# Tuning a nanobody against a Bacillota JAB domain-containing protein

The target was a JAB domain-containing protein from Bacillota, possibly a single domain of it: MIIDIGNKKIKINNDTLIPIYDYRQIRPNDCEAGGMLIGSIIRNSNDIVIEDLTLPIKEDIRSRVKYVRSEKHNELLEQKWIESQYTKMYFGEWHTHPQNNPFPSSQDIINWMNLMKKSKTEAEILVFLIAGNSSFKVWIGDRKRKTIHQIYGGDYSEFKMVR

The starting binder was a nanobody of 125 residues: QVQLVESGGGSVQAGGSLRLSCAASGNVTSNMFLGWFRQGPGKEREGVASIYLKDDFMYYTDSVKGRFTISQDNAKNTIYLQMNSLKPEDTAMYFCAGREPGYRSINNPAYWPYWGRGTQVTVSS

Here is the predicted structure of the unmutated complex.
């Protein structure tokens, strides 16, 4: 998918998102899942490509309604950064909600604001994705303007679920 | 208890601008969201924008797409909604609301315990 945010475009590779589909909270006891969104900046256009992610690990805190990503994901990010010859970088977060059509909680907004203040990435914006059971939505955070707003909503027919 | 009083509503022609104010008083803390909801004729109440008072971070719903700006004046315990490029579909009662952080949707008015009485905005074509 390609999302135009005025002065740049955000490309999210649909096959990058396929693992998120399997983490959906379909069953009553399925816990929230999450991880990092990882990508690169296209040299001449300043466009962003989300092309990788981290997945839940045992150190994460997970419940039906809460996901807290362990700092151990930073080790995964560093390895991806090195393997890409220092081009892949942190661009934000993904997590799941048990609702069919997801909306952020106020605590999600606070968590995103904290990431926007404290992340050491060079990215001027961060990308946030919430995957519900029937649909997903994407937000951006502008670190300088201190704003968060929705930029995309879709359903899983957009994920090419080809084996 | 938190008391919320809106002002600045009125009538304007399409393409015009209005600025709403909401004065907050009572037990207002920095660990709160204040925000704006609206309810148009025959429609459900919907979120517009909110601000986390502690850090001055702003959250916008999809419905206003860059035309509206929320802000605060901490010295006056007041938030504002600057509404530009107004359209007839922006005609609604606009409500100031407040809540503490939690794990329920920020967009759902049922999880906001504090409300003003509202101020009417009417946009004529």
């Amino acid at each position: 998918m390609i999302i135009d945010i005025g002065n740049k475009k955000i490309k999210i590779n649909n096959d990058t998102l396929i693992p998120i589909y399997d983490y959906r909270q379909i069953r009553p006891n399925d816990c929230e899942a999450g991880g990092m969104l990882i990508g690169s900046i296209i040299r001449n256009s300043n466009d962003i490509v989300i092309e990788d992610l981290t997945l839940p690990i045992k150190e994460d805190i997970r419940s039906r309604v809460k996901y807290v990503r362990s700092e151990k994901h930073n080790e995964l990010l560093e390895q991806k950064w090195i393997e890409s010859q220092y081009t892949k970088m942190y661009f934000g977060e993904w997590h799941t909600h048990p609702q069919n059509n997801p909306f952020p909680s106020s605590q999600d907004i606070i968590n995103w604001m904290n990431l926007m203040k404290k992340s050491k990435t060079e990215a001027e914006i961060l990308v946030f994705l919430i995957a519900g059971n029937s649909s997903f939505k994407v937000w951006i955070g502008d670190r300088k303007r201190k704003t968060i707003h929705q930029i995309y909503g879709g359903d899983y027919s957009e994920f090419k679920m080809v084996r | 208890q938190v008391q919320l009083v809106e002002s600045g509503g009125g009538s304007v022609q399409a393409g015009g601008s209005l600025r709403l104010s909401c004065a907050a008083s009572g037990n207002v803390t920095s660990n709160m969201f204040l925000g704006w909801f609206r309810q148009g004729p025959g429609k459900e109440r919907e979120g517009v924008a909110s601000i986390y008072l502690k850090d001055d971070f702003m959250y916008y719903t999809d419905s206003v797409k860059g035309r509206f700006t929320i802000s605060q004046d901490n010295a006056k315990n007041t938030i504002y909604l600057q509404m530009n490029s107004l359209k007839p579909e922006d005609t609604a009662m606009y409500f100031c609301a407040g809540r503490e952080p939690g794990y329920r949707s920020i967009n759902n008015p049922a999880y906001w315990p504090y409300w003003g009485r509202g101020t009417q905005v009417t946009v004529s074509s």

The site combined a target helix carrying S106, Q107, I109, I110, M113 and K117, a strand running from K146 to Q150 with W139 nearby, and a loop containing F103, P104 and S105. The binder's CDR2 and the adjoining framework lay along the strand, with M58 and Y60 pairing to it through backbone hydrogen bonds. Side chains from CDR1 and CDR2 faced the helix, while CDR3 followed the loop and the first helical turn.

All structures and outcomes here were computed by a predictive model rather than measured, so real binding may differ. Numbering is sequential along each chain and follows no antibody convention. Each round mutated the best design so far, called the template.

## Round 1: Y52F+Y103D

Binder Y52, in CDR2, rested against target I110 and M113, while binder Y103, in CDR3, lay against target Q107. The Y52F+Y103D variant was predicted to bind more strongly and became the template.

F52 kept the same hydrophobic partners, and D103 only grazed target S105. Removing a hydroxyl beside a nonpolar patch could have helped, as could placing a charge at a largely disengaged position, but this round could not separate the two mutations.

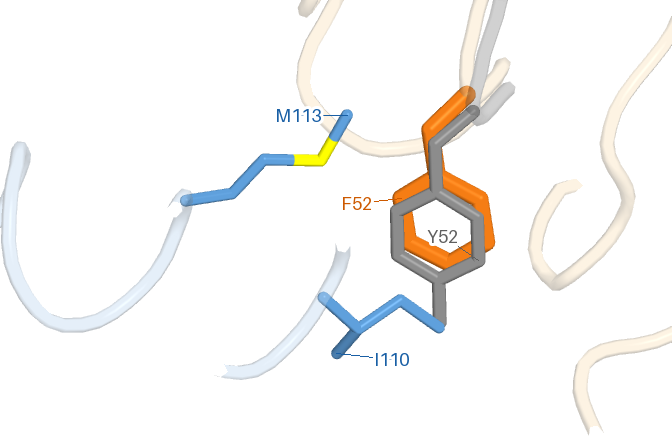
Y52F beside target I110 and M113, with the old side chain in gray, the new one in orange and target residues in blue. Dashes in these pictures mark polar contacts in a single prediction; a bond that most other predictions lack is treated as absent in the text.

## Round 2: P101Q+R104H

Both mutations fell in CDR3, where P101 touched target I110 and the backbone of R104 hydrogen-bonded to that of target S106. Against the template, the pair came out worse in the prediction and was dropped.

Q101 and H104 preserved those contacts, but binder R99 lost a hydrogen bond to target S106, and binder I106 drew away from target I109. This suggested a shift in the loop, perhaps from losing the rigid proline, although either mutation could have been responsible.

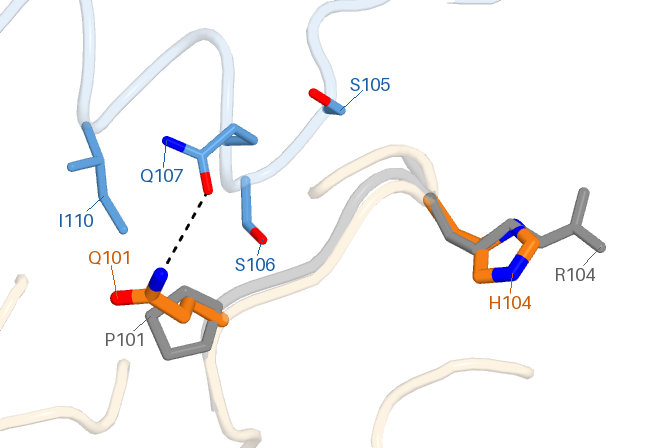
P101Q+R104H with target S105, S106, Q107 and I110.

## Round 3: N107W

N107, further along CDR3, sat against F103 in the target loop. Introducing N107W into the binder sharply lowered its predicted affinity, and the template stood.

The tryptophan found no stable partner, and its neighbour I106 lost contact with target I109. An indole might seem a natural match for a phenylalanine, but it was probably too bulky to settle here without disturbing the adjacent packing.

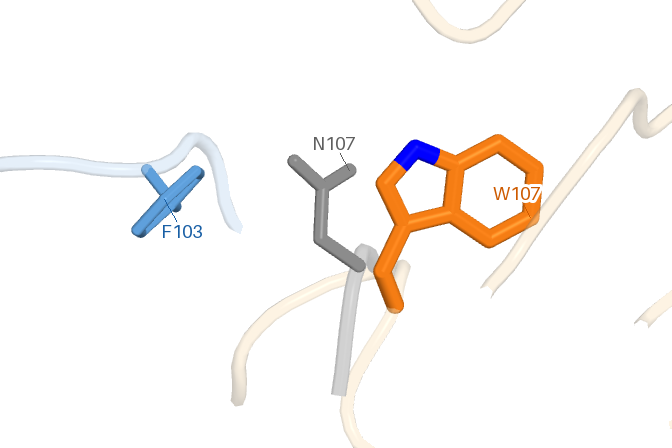
N107W beside target F103.

## Round 4: G102H

G102, in CDR3, used its backbone to hydrogen-bond with target S106 and Q107 at the start of the helix. The G102H variant was expected to bind less strongly and was set aside.

H102 retained the same hydrogen bonds, so the contacts did not explain the loss. A large side chain may have been awkward where the main chain approached the target so closely.

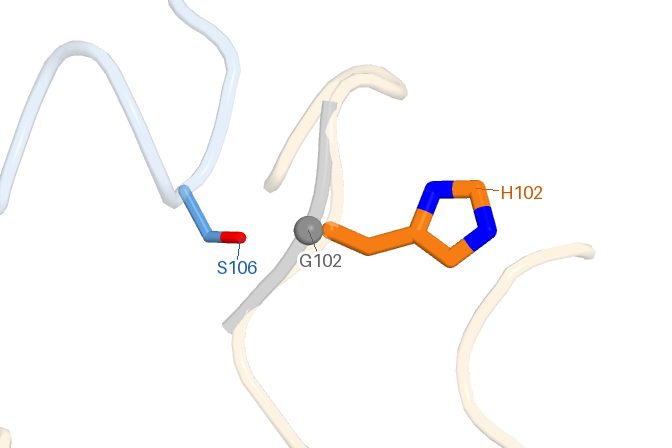
G102H beside target S106.

## Round 5: F57I

F57, in CDR2, spanned the target's helix and strand, touching M113, M116, K117 and K146. Compared with the template, F57I was computed to be roughly equivalent, so phenylalanine stayed.

I57 kept target M113 and K146 and traded M116 and K117 for I109 and I148. Nearby, target M113 gained contact with binder D55 and lost it with F52, while binder Y60 parted from target H149. The branched side chain apparently exchanged one set of hydrophobic contacts for another of similar worth.

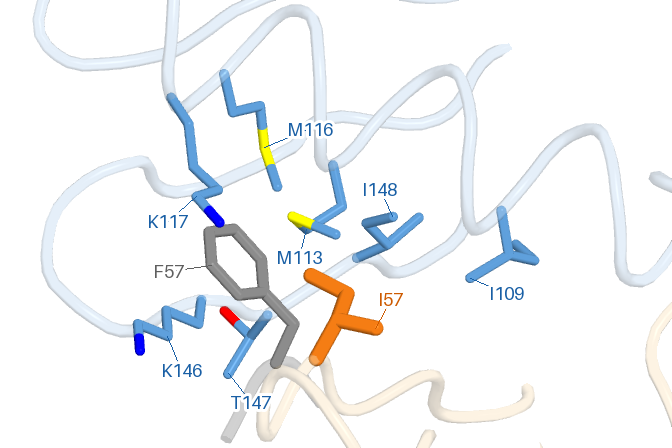
F57I among target I109, M113, M116, K117, K146, T147 and I148.

## Round 6: R104K

Binder R104 met target S106 through a hydrogen bond between their backbones. Introducing R104K left the modelled affinity about where it was, and the mutation was not carried forward.

K104 made the same bond. With the interaction residing in the main chain, one long, positively charged side chain could presumably stand in for another.

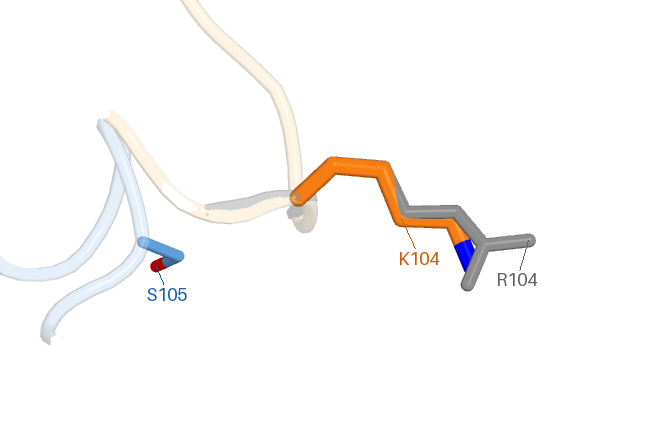
R104K beside target S105.

## Round 7: F57T

Threonine replaced the binder's F57 ring, which lay against target M113, M116, K117 and K146. The F57T variant was predicted to bind more weakly and was discarded.

T57 reached only M113, and binder F52 lost its own contact with that methionine. Unlike isoleucine, threonine did not pick up target I109 or I148 in compensation. Its hydroxyl was probably a poor match for that nonpolar surface.

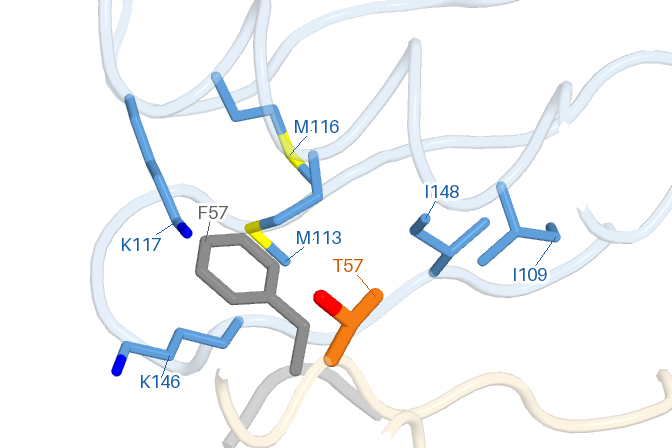
F57T among target I109, M113, M116, K117, K146 and I148.

## Round 8: F57D

This mutation put a carboxylate where binder F57 touched the target methionines M113 and M116 and lysines K117 and K146. Relative to the template, F57D fared far worse in the prediction and was rejected.

The binder could no longer be placed reliably, leaving no new contacts to interpret. The cost of burying a charge among hydrophobic side chains likely outweighed any attraction to the lysines.

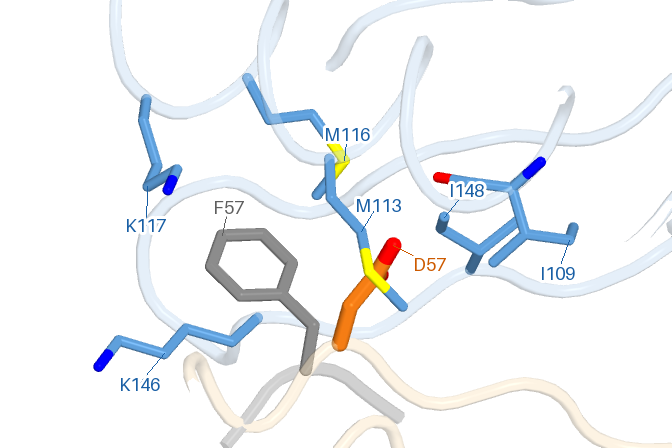
F57D laid onto the template's pose, with target I109, M113, M116, K117, K146 and I148.

## Round 9: Y59R

Y59, in CDR2, sat where the target's loop, helix and strand converged, contacting P104, I109 and I148. Introducing Y59R greatly reduced the binder's predicted affinity, so tyrosine was retained.

No dependable binding arrangement emerged. Arginine had the length to reach this junction, but a flexible, charged side chain was presumably a poor substitute for a flat ring between proline and isoleucines.

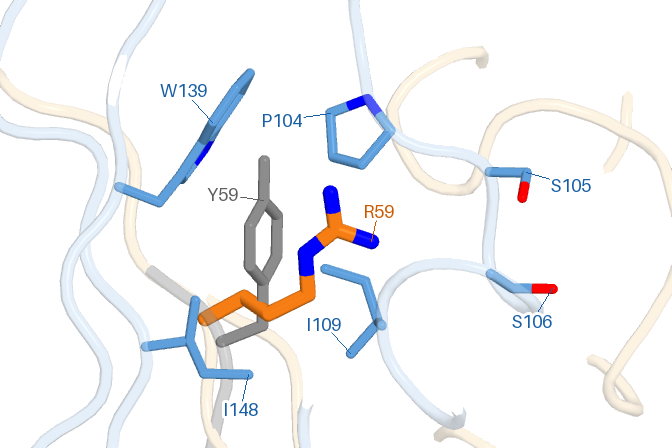
Y59R laid onto the template's pose, with target P104, S105, S106, I109, W139 and I148.

## Round 10: Y59L

Leucine next took the place of binder Y59 against target P104, I109 and I148. The Y59L variant was modelled as binding less strongly, and the template was unchanged.

L59 still touched both isoleucines but no longer reached P104. Hydrophobic character alone seemed insufficient, with the length and flat face of tyrosine needed to bridge across to the target loop.

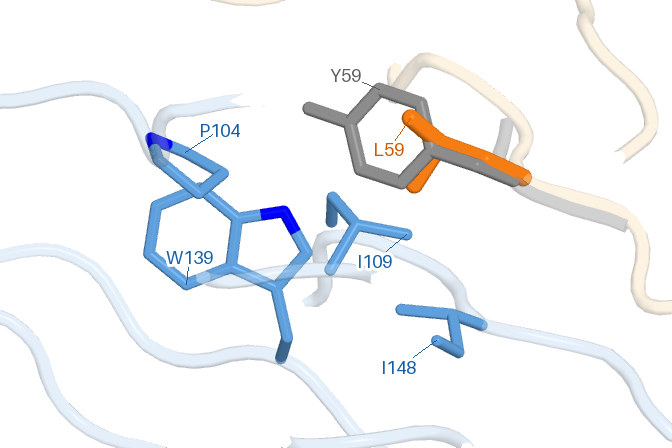
Y59L with target P104, I109, W139 and I148.

## Round 11: G102A

This mutation added a methyl group to binder G102, whose backbone bonded to target S106 and Q107. Set against the template, G102A was predicted to be about equal, and glycine remained.

A102 kept those interactions and added a main-chain hydrogen bond with S106, without evident benefit. Taken with G102H, this suggested that the position had room for a small side chain and did not depend on the backbone freedom of glycine.

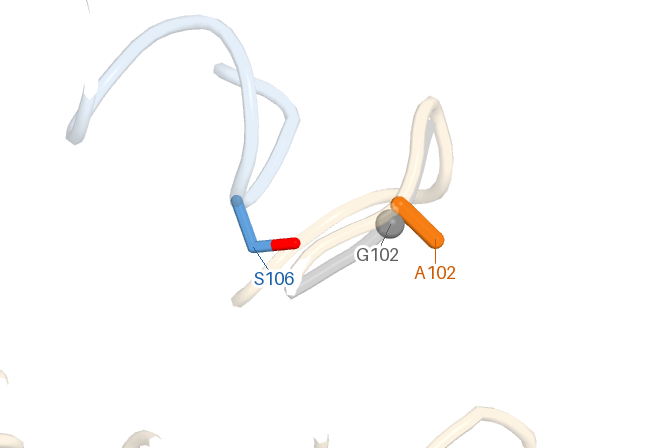
G102A beside target S106.

## Round 12: D55Q

D55, in CDR2, lay against target K117 and formed a salt bridge with it. Introducing D55Q lowered the computed affinity, and the mutation was dropped.

Q55 instead hydrogen-bonded to target N114. In this template, a neutral hydrogen bond apparently did not repay the loss of a negative charge beside the lysine.

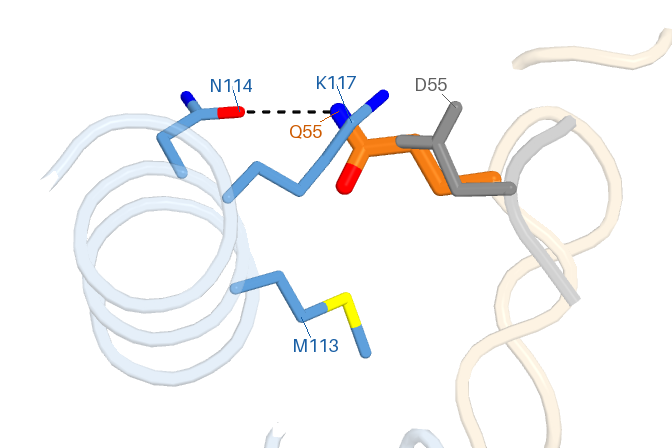
D55Q with target M113, N114 and K117.

## Round 13: N107E

Glutamate replaced binder N107, the CDR3 residue next to target F103. The N107E variant was predicted to bind more strongly and became the template, now carrying Y52F+Y103D+N107E.

E107 still leaned on F103 and made no new salt bridge, while binder Y60 lost contact with target H149. The contacts therefore gave no clear reason for the gain. A slender, flexible side chain may have laid its methylenes against the ring while leaving its charge in solvent, a fit unavailable to tryptophan.

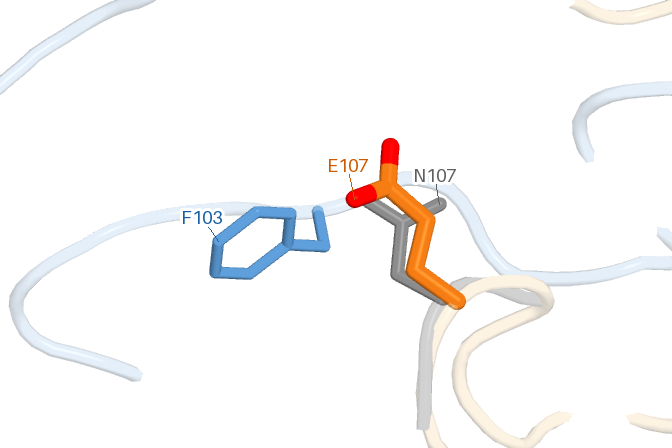
N107E beside target F103.

## Round 14: F57V

In the new template, binder F57 still contacted target M113, M116, K117 and K146. Against that template, F57V came out better in the prediction and was carried forward.

V57 nestled against target I109, M113 and I148. The gain came even though binder F52 lost contact with M113 and binder D55 lost its salt bridge to K117, so that bridge was not indispensable. Valine resembles threonine in shape but is wholly nonpolar, which probably suited the groove between helix and strand. Its apparent edge over isoleucine was harder to explain, since the two were tested in different templates.

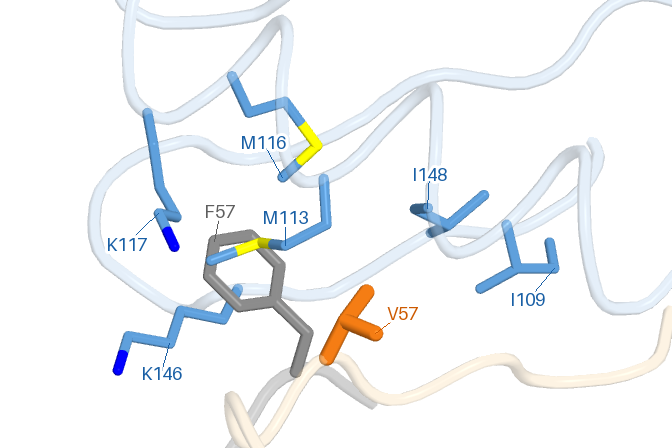
F57V among target I109, M113, M116, K117, K146 and I148.

## Round 15: Y59H

By now, binder Y59 touched target W139 and hydrogen-bonded to it, besides contacting P104, I109 and I148. Introducing Y59H weakened the predicted binding, and the template stood.

H59 held only I109 and I148. Elsewhere, binder D55 gained a backbone hydrogen bond to target K146, and binder R99 stopped pressing against target S106. The smaller, more polar ring was probably too short to reach P104 and W139.

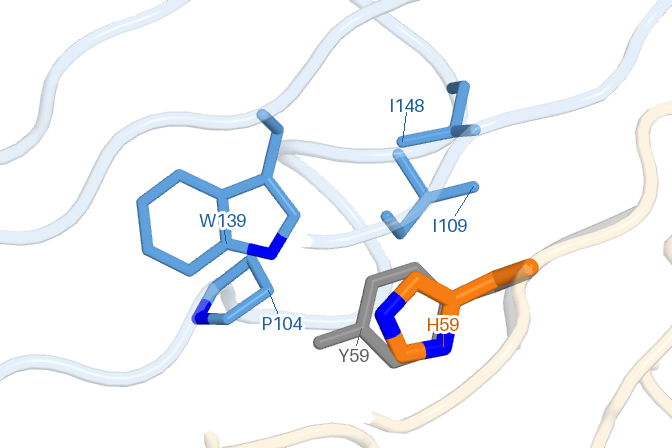
Y59H with target P104, I109, W139 and I148.

## Round 16: Y59I

Isoleucine was then substituted for binder Y59, with its contacts to target P104, I109, W139 and I148. The Y59I variant was expected to bind far less strongly and was not kept.

I59 retained only the target isoleucines, and its surroundings rearranged. Binder V57 exchanged target I109 for K146, F52 regained target M113, D55 recovered its salt bridge to target K117, and R99 lost its packing against target S106. Reduced reach probably hurt again, and branching close to the backbone may have added to the damage by displacing V57.

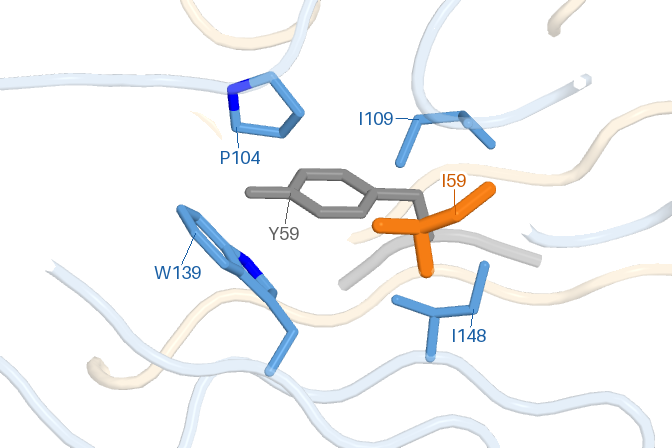
Y59I with target P104, I109, W139 and I148.

## Round 17: F52Y

This mutation restored the starting residue at binder position 52, where phenylalanine now touched only target I110. Compared with the template, F52Y was computed to be about equivalent, so F52 stayed.

Y52 made the same contact, although binder R99 no longer lay against target S106. The hydroxyl seemed to matter little. That hinted that Y103D had supplied the gain in round 1, though the intervening mutations left this uncertain.

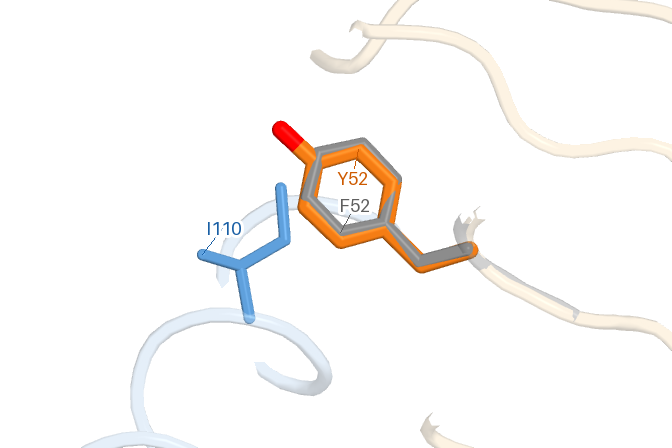
F52Y beside target I110.

## Round 18: F33A

F33, in CDR1, covered S106, I109 and I110 on the target helix. Introducing F33A caused a large fall in predicted affinity, and phenylalanine was retained.

The variant had no well-defined position on the target. A methyl group could hardly cover the same surface, and the ring was probably an anchor that seated the nanobody on the helix.

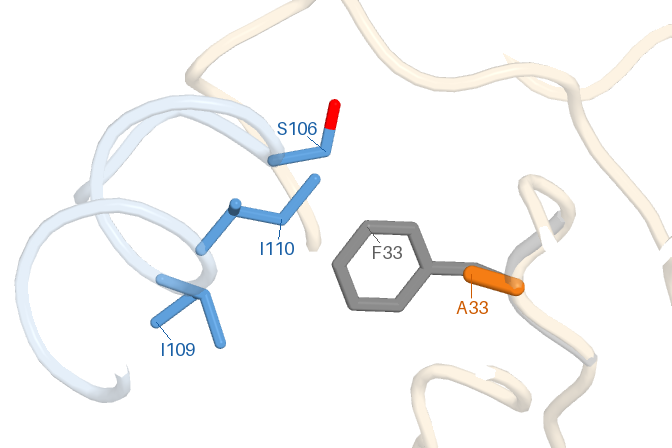
F33A laid onto the template's pose, with target S106, I109 and I110.

## The final design

The best design was the template from round 14, carrying Y52F+F57V+Y103D+N107E. It was predicted to be far better than the starting nanobody, with a confidently modelled interface.

Its sequence was: QVQLVESGGGSVQAGGSLRLSCAASGNVTSNMFLGWFRQGPGKEREGVASIFLKDDVMYYTDSVKGRFTISQDNAKNTIYLQMNSLKPEDTAMYFCAGREPGDRSIENPAYWPYWGRGTQVTVSS

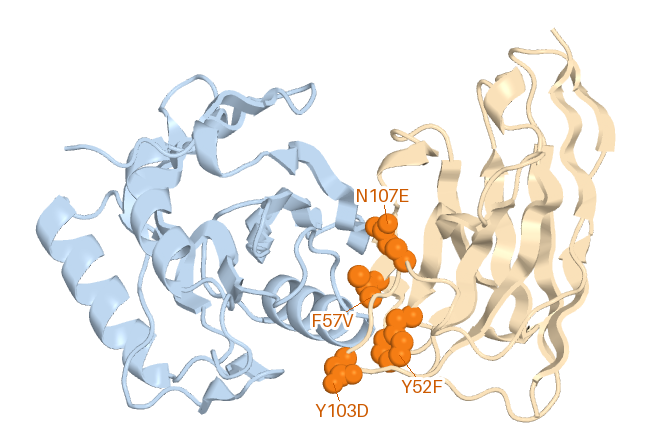
The whole final complex, with the target in pale blue, the binder in pale orange and the side chains that differ from the start as orange spheres.

## What this target wants from a binder

The predictions favored a hydrophobic centre bordered by backbone hydrogen bonds. At that centre, binder F33 covered the target helix, Y59 joined target P104, I109, W139 and I148, and V57 fitted against target I109, M113 and I148. The preferred side chains were a large ring at 33, tyrosine over every alternative tried at 59, and a nonpolar group at 57, where compact valine did best. Position 52 accepted either phenylalanine or tyrosine.

Around the centre, the backbones of binder M58 and Y60 paired with the target strand, and those of G102, R104 and I106 held the target loop and the start of the helix. Here the predictions favored glycine or alanine at 102, arginine or lysine at 104, and glutamate at 107 beside target F103. Aspartate was preferred to glutamine at binder position 55, although its salt bridge was later lost, and aspartate at 103 may also have helped.

The changes to avoid, on these predictions, were charged or polar groups at binder position 57, shorter or charged replacements at 59, removal of the ring at 33, bulky rings at 102 or 107, and the P101Q+R104H combination in CDR3.